# A minibinder against PTS sugar transporter subunit IIA

The target was PTS sugar transporter subunit IIA from Staphylococcus.

Target sequence: MVLFKQENINIIEEKIGWQSAIKLAAQPLKDNGYIELKYIDAMIEIVNRLGSYIVIAPHVAIAHARPENGVNKIGLSLLKNNVPIDFNLDKKEMFDEEKEVHIIIVLAAVDNNEHLGLLQQLSKVIDDNKKIEEIIKADNEIDLSTVIDKYINS

Starting binder: MSEEERERRRKIEAEFLRRLERLRETFKRQMEIADELEEKVEELAEEGGIDEEIAEEIKAVIGELKEIVLAMFEYDVIALRRLAREAEEEIEEQ

The predicted pose of the binder on its target:
């Protein structure tokens, strides 16, 4: 099973904030008809309310909104930024290095069963810090896809 | 890998799947309750039993609750998988 289509994986090296990062991560899904613009807006509003709660594993965030916010078909995108994106959003909390995010995954599912299915596949990729480190070190989108596919099929 | 190691790995995976199924069931029920509440609020507004502005405020709060429920579910699924991976690593270290 191929979890990410090649057109939905992007590697960048830019100092950007979390809002720009979510928009960039979601752009392939919007361009290819998986989601509507309002889904991107909904994901940003969720981060405004929940803060860094979307940082689900060290250096990894999963962004999504409810399907009724504009999902047309099931899909995943991944943005890897070689420059970390700061998700230490609550100024009253101590700095957490694990909230310096390199990997933003956007999850689009039309219902909760699809959402769970995608989440179970993703969990195999990020269930181990060594796997996350290997993904972060990938030099290009092909190598990144190869690492991810290795862990999905293990 | 020895047959004993394979059996231990199967037990870890079985426990993970049992716990995941309980998370799924709870998540599904929480979302069903939230959907039922939204439906009741909409019905009351259509019948004139509550102000439309108040109905929209209540539905917005229910939407926020659904976002929290989903976020907790995601976190718990990932955490559960990571615990299973740790148990597998302990077998490999023996």
């Amino acid at each position: 099973m191929v979890l990410f289509k090649q057109e939905n994986i992007n590697i960048i090296e830019e100092k950007i904030g979390w809002q720009s990062a979510i928009k960039l991560a979601a752009q392939p899904l919007k361009d290819n008809g998986y989601i509507e613009l309002k889904y991107i807006d909904a994901m940003i509003e969720i981060v405004n309310r929940l803060g860094s709660y979307i940082v689900i594993a060290p250096h990894v965030a999963i962004a999504h909104a409810r399907p009724e916010n504009g999902v047309n078909k099931i899909g995943l995108s991944l943005l890897k930024n070689n420059v970390p994106i700061d998700f230490n959003l609550d100024k009253k909390e101590m700095f957490d290095e694990e909230k310096e995010v390199h990997i933003i995954i956007v999850l689009a599912a039309v219902d909760n069963n699809e959402h769970l299915g995608l989440l179970q596949q993703l969990s195999k990729v990020i269930d181990d810090n060594k796997k996350i480190e290997e993904i972060i070190k990938a030099d290009n989108e092909i190598d990144l896809s190869t690492v991810i596919d290795k862990y999905i099929n293990s | 890998m020895s047959e004993e190691e394979r059996e231990r790995r199967r037990k870890i995976e079985a426990e993970f799947l049992r716990r995941l199924e309980r998370l799924r069931e709870t998540f599904k029920r929480q979302m069903e309750i939230a959907d039922e509440l939204e439906e009741k609020v909409e019905e009351l507004a259509e019948e004139g039993g509550i102000d439309e502005e108040i109905a929209e405020e209540i539905k917005a709060v229910i939407g926020e609750l659904k976002e929290i429920v989903l976020a907790m579910f995601e976190y718990d699924v990932i955490a559960l998988r990571r615990l299973a991976r740790e148990a597998e690593e302990e077998i490999e270290e023996q």

All structures and outcomes described here were computed, and none was measured in an experiment.

## Along the binder's second helix

Introduced into the starting binder, A71W/R85N was a predicted setback for binding. Ala71 had only grazed target Leu50, whereas tryptophan lay against target Ile46, Leu50, Tyr53, Ile54 and His64. Farther along helix 2, Asn85 exchanged arginine's salt bridge to target Asp128 for a hydrogen bond to the Asp127 backbone. Either the added bulk or the lost charge may have been costly, and the parent sequence was kept.

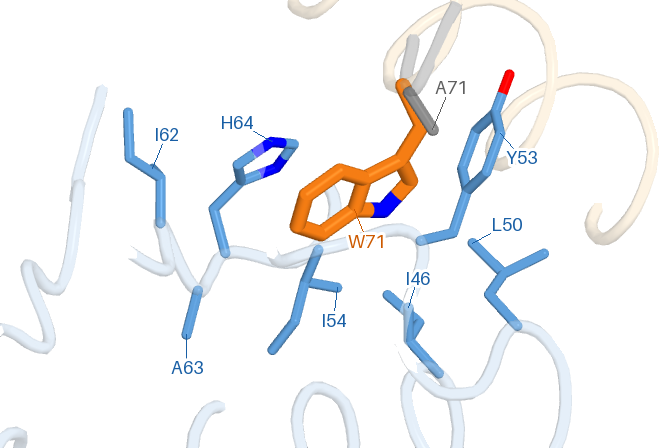
A71W beside target Ile46, Leu50, Tyr53, Ile54 and His64, with the old side chain gray, the new one orange and target residues blue. Here and below, any dashes link polar atoms that lie close in one sampled model; a bond that most other predictions lack is treated as absent in the text.

The E67Y/R81S mutation compromised predicted affinity and was dropped. Tyr67 reached target Leu50, His64 and Ala65 but gave up glutamate's salt bridge to Arg49, which binder Glu64 took over. Ser81 was too short to keep arginine's packing against target Ser123 and Asp127.

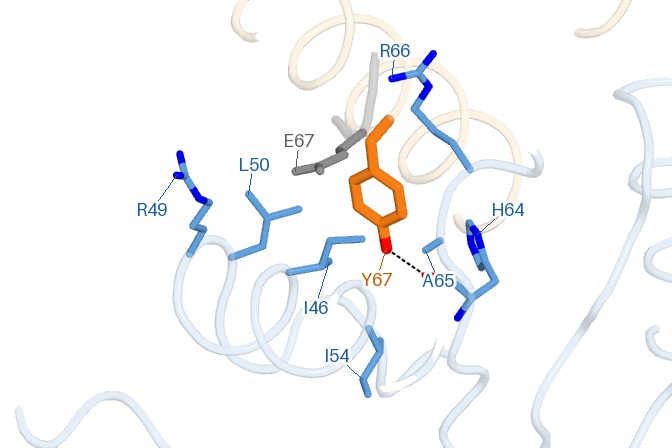
E67Y with target Ile46, Arg49, Leu50, His64 and Ala65.

Under Y75I/V77R, the modelled interface became far weaker, and the mutant was discarded. Binder Tyr75 had rested on target Ile56, and Val77 on Leu119. A charged arginine may suit such a nonpolar neighbor poorly, but the mutant could not be placed reliably, so its contacts were unknown.

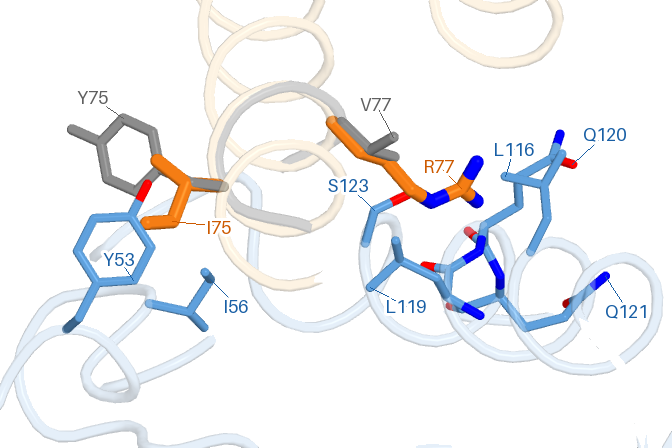
Y75I/V77R laid onto the parent's pose, near target Tyr53, Ile56 and Leu119.

A71G/F73M was a neutral change for predicted binding, leaving the parent sequence in place. Gly71 only brushed target His64, making as little contact as alanine had. Met73 covered target Leu116 as phenylalanine did, suggesting that a flexible hydrophobic side chain could replace the ring.

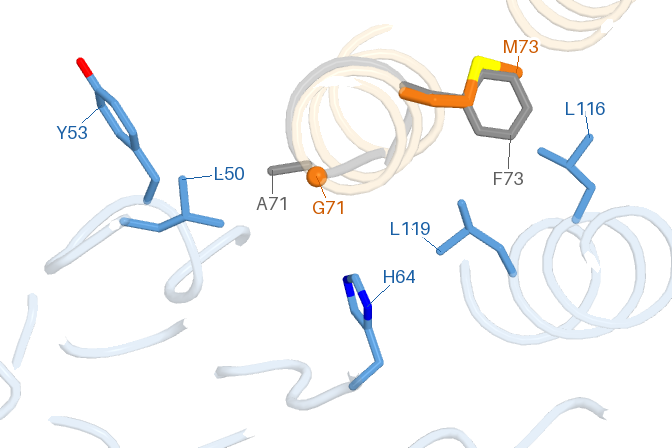
A71G/F73M with target Leu50, His64 and Leu116.

## Around target His64, Arg66 and Leu116

The L20G/L70K/R85K mutation severely compromised predicted affinity and was rejected. In helix 1, Gly20 lost leucine's contact with target Gln120. In helix 2, Leu70 had lain against target His64 and His115, but lysine made only glancing contacts, while Lys85 preserved the salt bridge to Asp128. Binder Arg24 and Phe27 also left the target, so lost packing was a plausible cause.

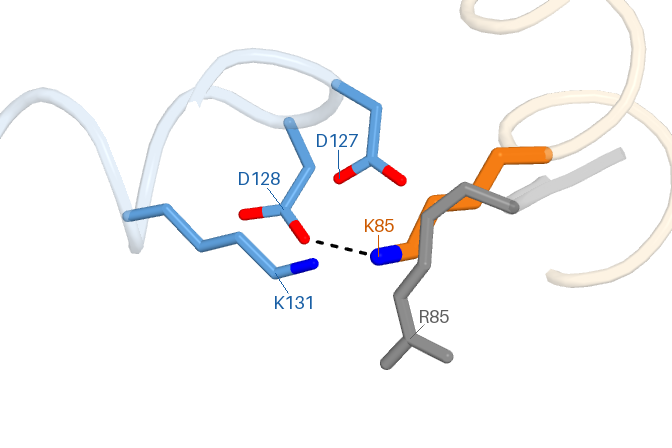
R85K with target Asp127, Asp128 and Lys131.

Under R24F/E74L, the predicted interface became stronger, and this mutant became the parent sequence. Phe24, in helix 1, kept arginine's contact with target Leu116 and added Asn112 and Asn113. Leu74 surrendered glutamate's hydrogen bonds to target His64 and His115 but still packed against His64 and Leu119. Burying a charge is costly, so leucine may have suited this partly nonpolar site better, although neither substitution was tested alone.

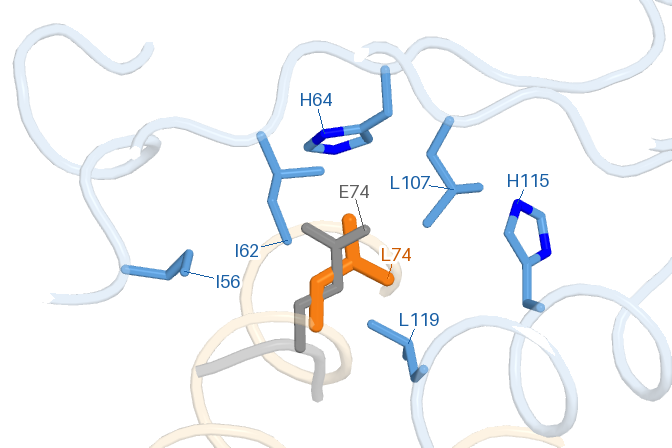
E74L with target Ile56, His64, His115 and Leu119.

Introduced next, V61E/A71N was a predicted improvement for binding and was carried forward. Neither valine nor glutamate at binder position 61 made lasting contact with the target, and Asn71 rested on target Tyr53 as alanine now did. The binder shifted, however: Lys28 met target Asn113, and Met31 and Asp35 met Asn112, while Leu20 and Phe24 lost some packing. The substituted residues' own contacts did not explain the gain.

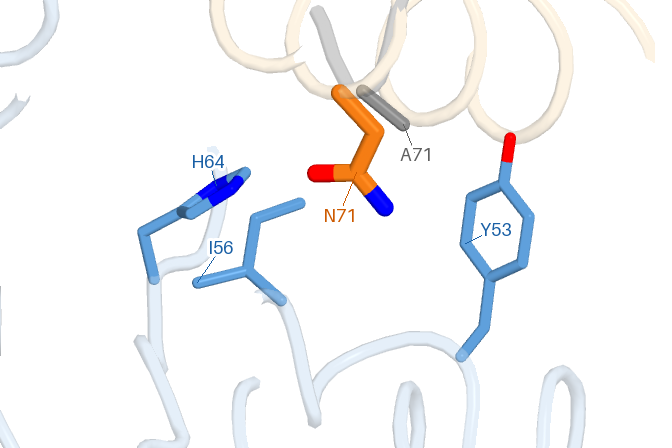
A71N with target Tyr53, Ile56 and His64, the old binder laid onto the new pose.

The L70E/Y75Q mutation lowered predicted affinity and was set aside. Leu70 had been nestled among target His64, His115, Leu116 and Leu119; glutamate kept only His64 of these and formed a salt bridge with Arg66. Gln75 left target Ile56 to hydrogen-bond with the Tyr53 backbone. The binder moved and lost its recent helix 1 contacts, suggesting that the polar bonds did not repay the lost packing.

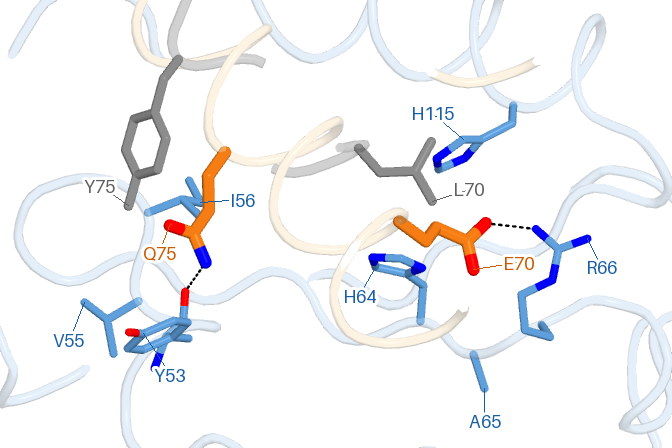
L70E/Y75Q with target Tyr53, Ile56, His64, Arg66 and His115.

Under M31L/K66S/E67I, the modelled interface became stronger, giving a new parent sequence. Leu31, in helix 1, added target Leu116 to methionine's contact with Asn112. Binder Lys66 had placed a positive charge beside target Arg66, whereas serine hydrogen-bonded to it, and binder Asp35 gained a salt bridge there. Ile67 lost glutamate's hydrogen bond to target His64 but packed against Ile46, Leu50, His64 and Ala65. Relief of repulsion and added hydrophobic contact may both have helped.

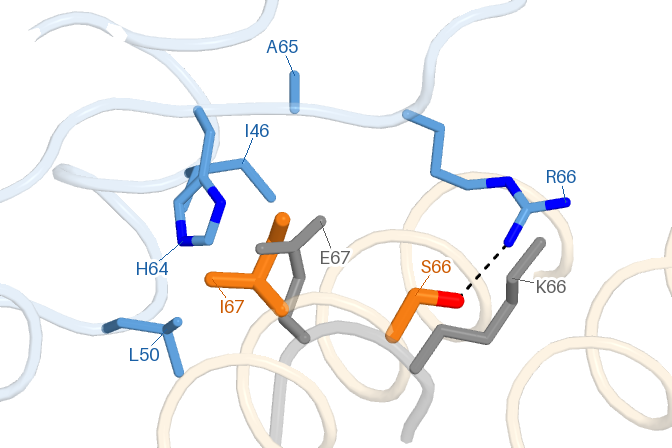
K66S/E67I with target Ile46, Leu50, His64, Ala65 and Arg66.

## Target Ile46 to Tyr53 and the helix 1 contacts

F24E/E64A/I68R was a neutral change for predicted binding and was not retained. Glu24 gave up phenylalanine's packing on target Asn113 and Leu116. In helix 2, Ala64 lost the salt bridge to target Arg49, and Arg68 kept Tyr53 but lost isoleucine's contact with Leu50. Binder Glu61 paired with Arg49 instead, perhaps compensating.

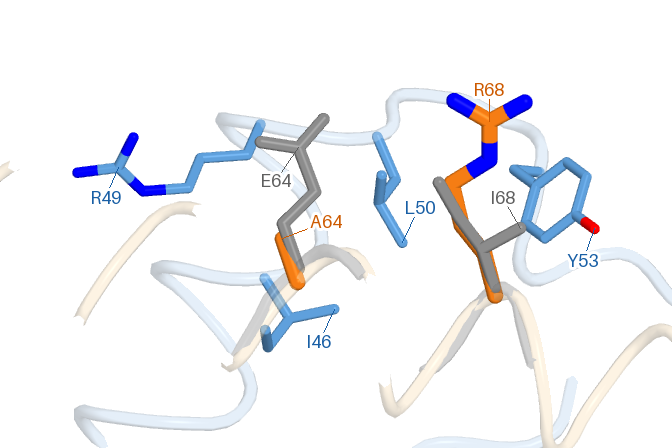
E64A/I68R with target Arg49, Leu50 and Tyr53.

The I67W/L70T/F73Y mutation sharply reduced predicted affinity and was discarded. Trp67 traded isoleucine's contact with target Leu50 for Arg66, and the smaller, polar Thr70 retained only His115 among leucine's partners. Tyr73 covered target Leu116 and Leu119 as before. The binder shifted and Lys28 lost its hold on target Asn113, consistent with a poorer fit at positions 67 and 70.

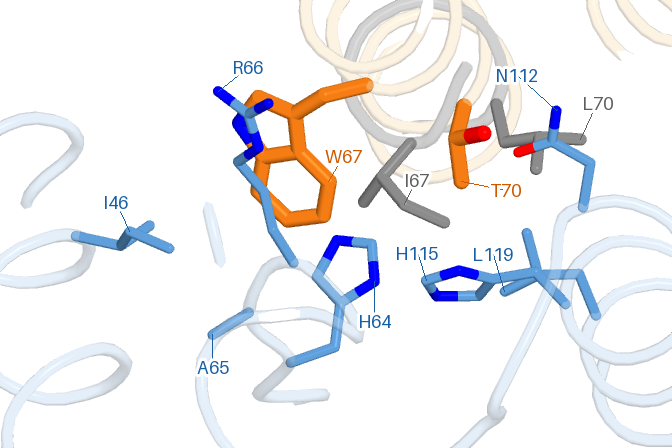
I67W/L70T with target Ile46, His64, Arg66, His115 and Leu119, the old binder laid onto the new pose.

Under K28G/I68L, the predicted interface became neither stronger nor weaker, and the parent sequence stayed. Gly28 lost lysine's hydrogen bond to target Asn113, while Leu68 kept Leu50 but released Tyr53. These contacts appeared dispensable, possibly because binder Phe24 gained packing on target Gly117 and Gln120.

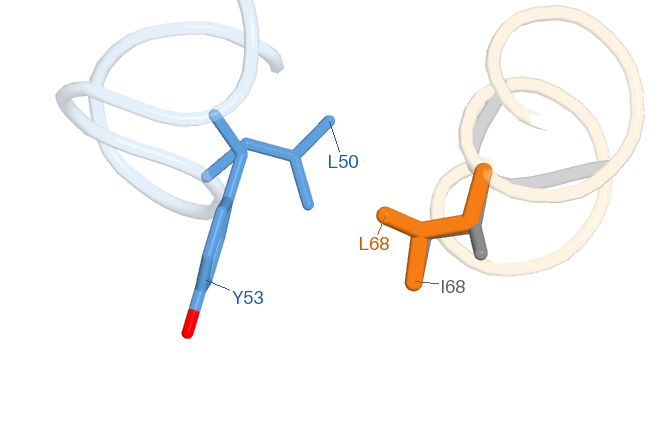
I68L with target Leu50 and Tyr53.

## The face of helix 2 and its flanks

Introduced into the same parent, I67W/V77I/I78L was a major predicted setback and was rejected. Trp67 now reached target Tyr53 and Ile54 and hydrogen-bonded to His64. Ile77 added target Gln120 to valine's contact with Ser123, and Leu78 kept isoleucine's partners, Ser123, Ile126 and Asp127. Yet binder Lys28, Asp35 and Glu38 all lost interactions, so the large indole may have disturbed the seating of helix 1.

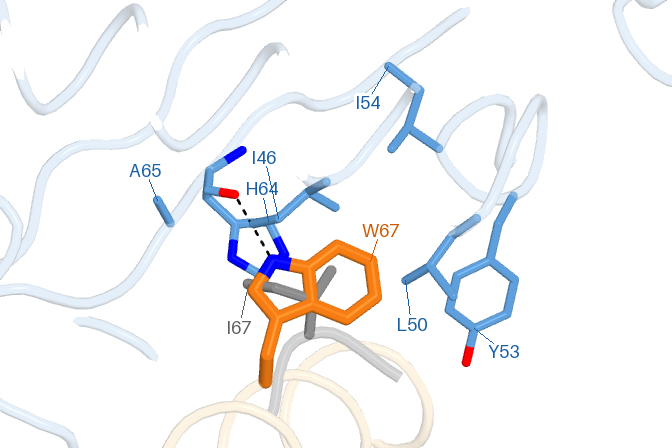
I67W with target Ile46, Leu50, Tyr53, Ile54 and His64.

The E57A/L74F mutation spared predicted affinity but was not adopted. Ala57, in helix 2, lost a salt bridge to target Arg49. Phe74 kept leucine's contacts with target Ile56, Leu119 and Ser123 and extended to Ile62, Leu122 and Ile126, while binder Ile78 lost Ile126. The site evidently had room for a ring, with no net gain in this combination.

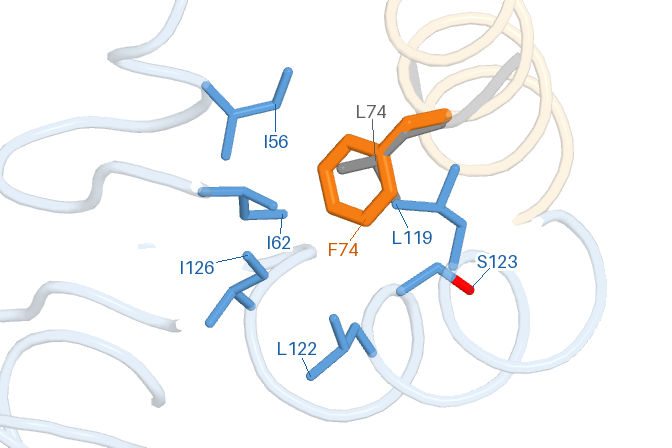
L74F with target Ile56, Ile62, Leu119, Leu122, Ser123 and Ile126.

Under F24V/Y75F, the modelled interface stayed about as strong, so the parent sequence remained. Val24 only skimmed the target where phenylalanine had packed. Phe75 lost tyrosine's hydrogen bond to the target Val55 backbone but kept Ile56 and added Tyr53, suggesting that the ring mattered more than its hydroxyl.

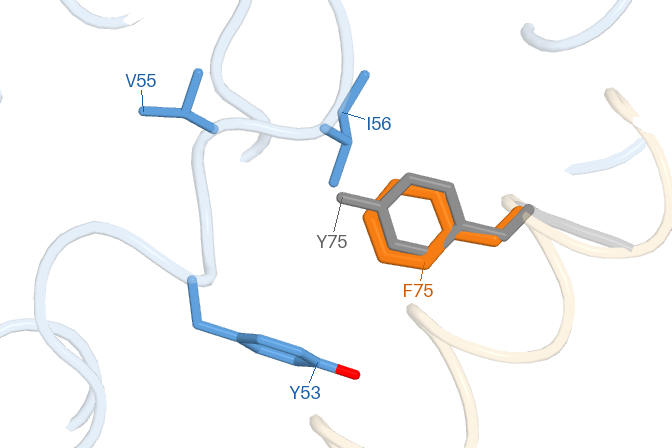
Y75F with target Tyr53, Val55 and Ile56.

L20N/I67F/R81L was a predicted setback for binding and was dropped. Asn20 replaced leucine's packing on target Gln120 with a hydrogen bond, Phe67 exchanged target Leu50 for Arg66, and Leu81 lost arginine's salt bridge to Asp127. As with Trp67, binder Lys28 lost its bond to target Asn113, although the ring's share of the cost could not be isolated.

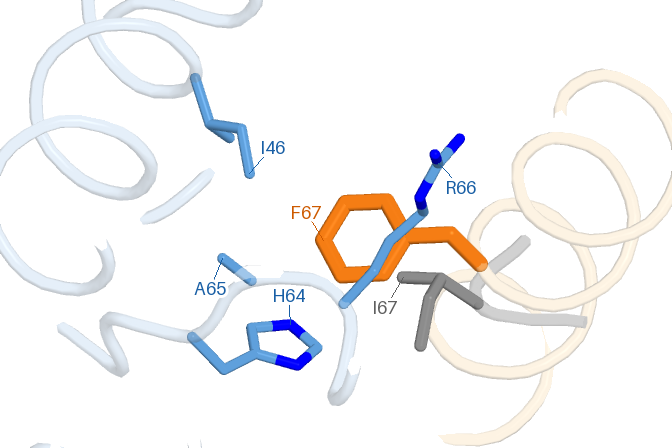
I67F with target Ile46, His64, Ala65 and Arg66, the old binder laid onto the new pose.

The F27Y/A34V mutation left predicted affinity essentially unchanged and was not kept. Both helix 1 positions lay at the fringe: before and after substitution, residue 27 only grazed target Leu116, and residue 34 target Arg66.

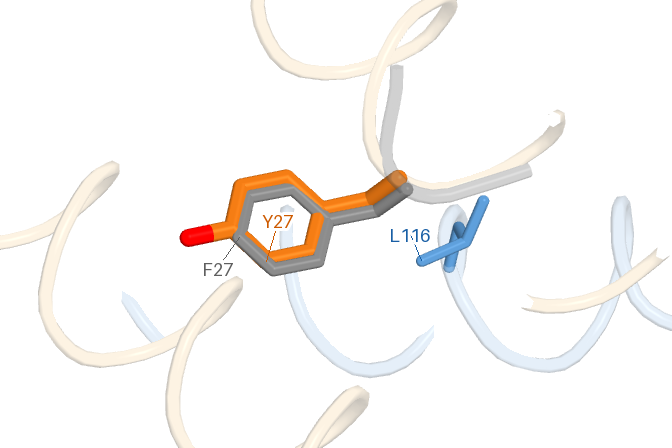
F27Y with target Leu116.

## What the predictions favor

The best design combined R24F/E74L, V61E/A71N and M31L/K66S/E67I. It was predicted to bind far better than the starting binder, with a confidently modelled interface.

Final binder: MSEEERERRRKIEAEFLRRLERLFETFKRQLEIADELEEKVEELAEEGGIDEEIAEEIKAEIGELSIIVLNMFLYDVIALRRLAREAEEEIEEQ

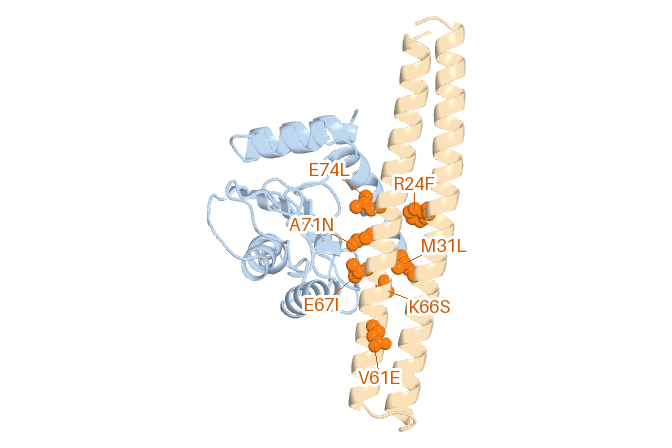
The final complex, with the target pale blue, the binder pale orange and side chains that differ from the start as orange spheres.

Because substitutions were always made in groups, preferences at single positions remain inferences. The predictions favor a hydrophobic core on binder helix 2: isoleucine at 67 against target Ile46 and Leu50, leucine at 70 against His64, His115, Leu116 and Leu119, and leucine or phenylalanine at 74 against Ile56 and Leu119. An aromatic residue at 75 covers target Ile56, while Val77 and Ile78 continue the packing toward Ser123 and Ile126.

Around this core, they favor asparagine at binder position 71, which bonded to target His64 in the final model, serine at 66 and Asp35 near target Arg66, and arginines at 81 and 85 near target Asp127. On helix 1, Leu20 and Leu31 supply packing, whereas positions 24, 27, 28 and 34 tolerated change.

The predictions argue against aromatic bulk at binder position 67, polar or charged residues at 70, and removing the ring at 75, even where these substitutions create new contacts.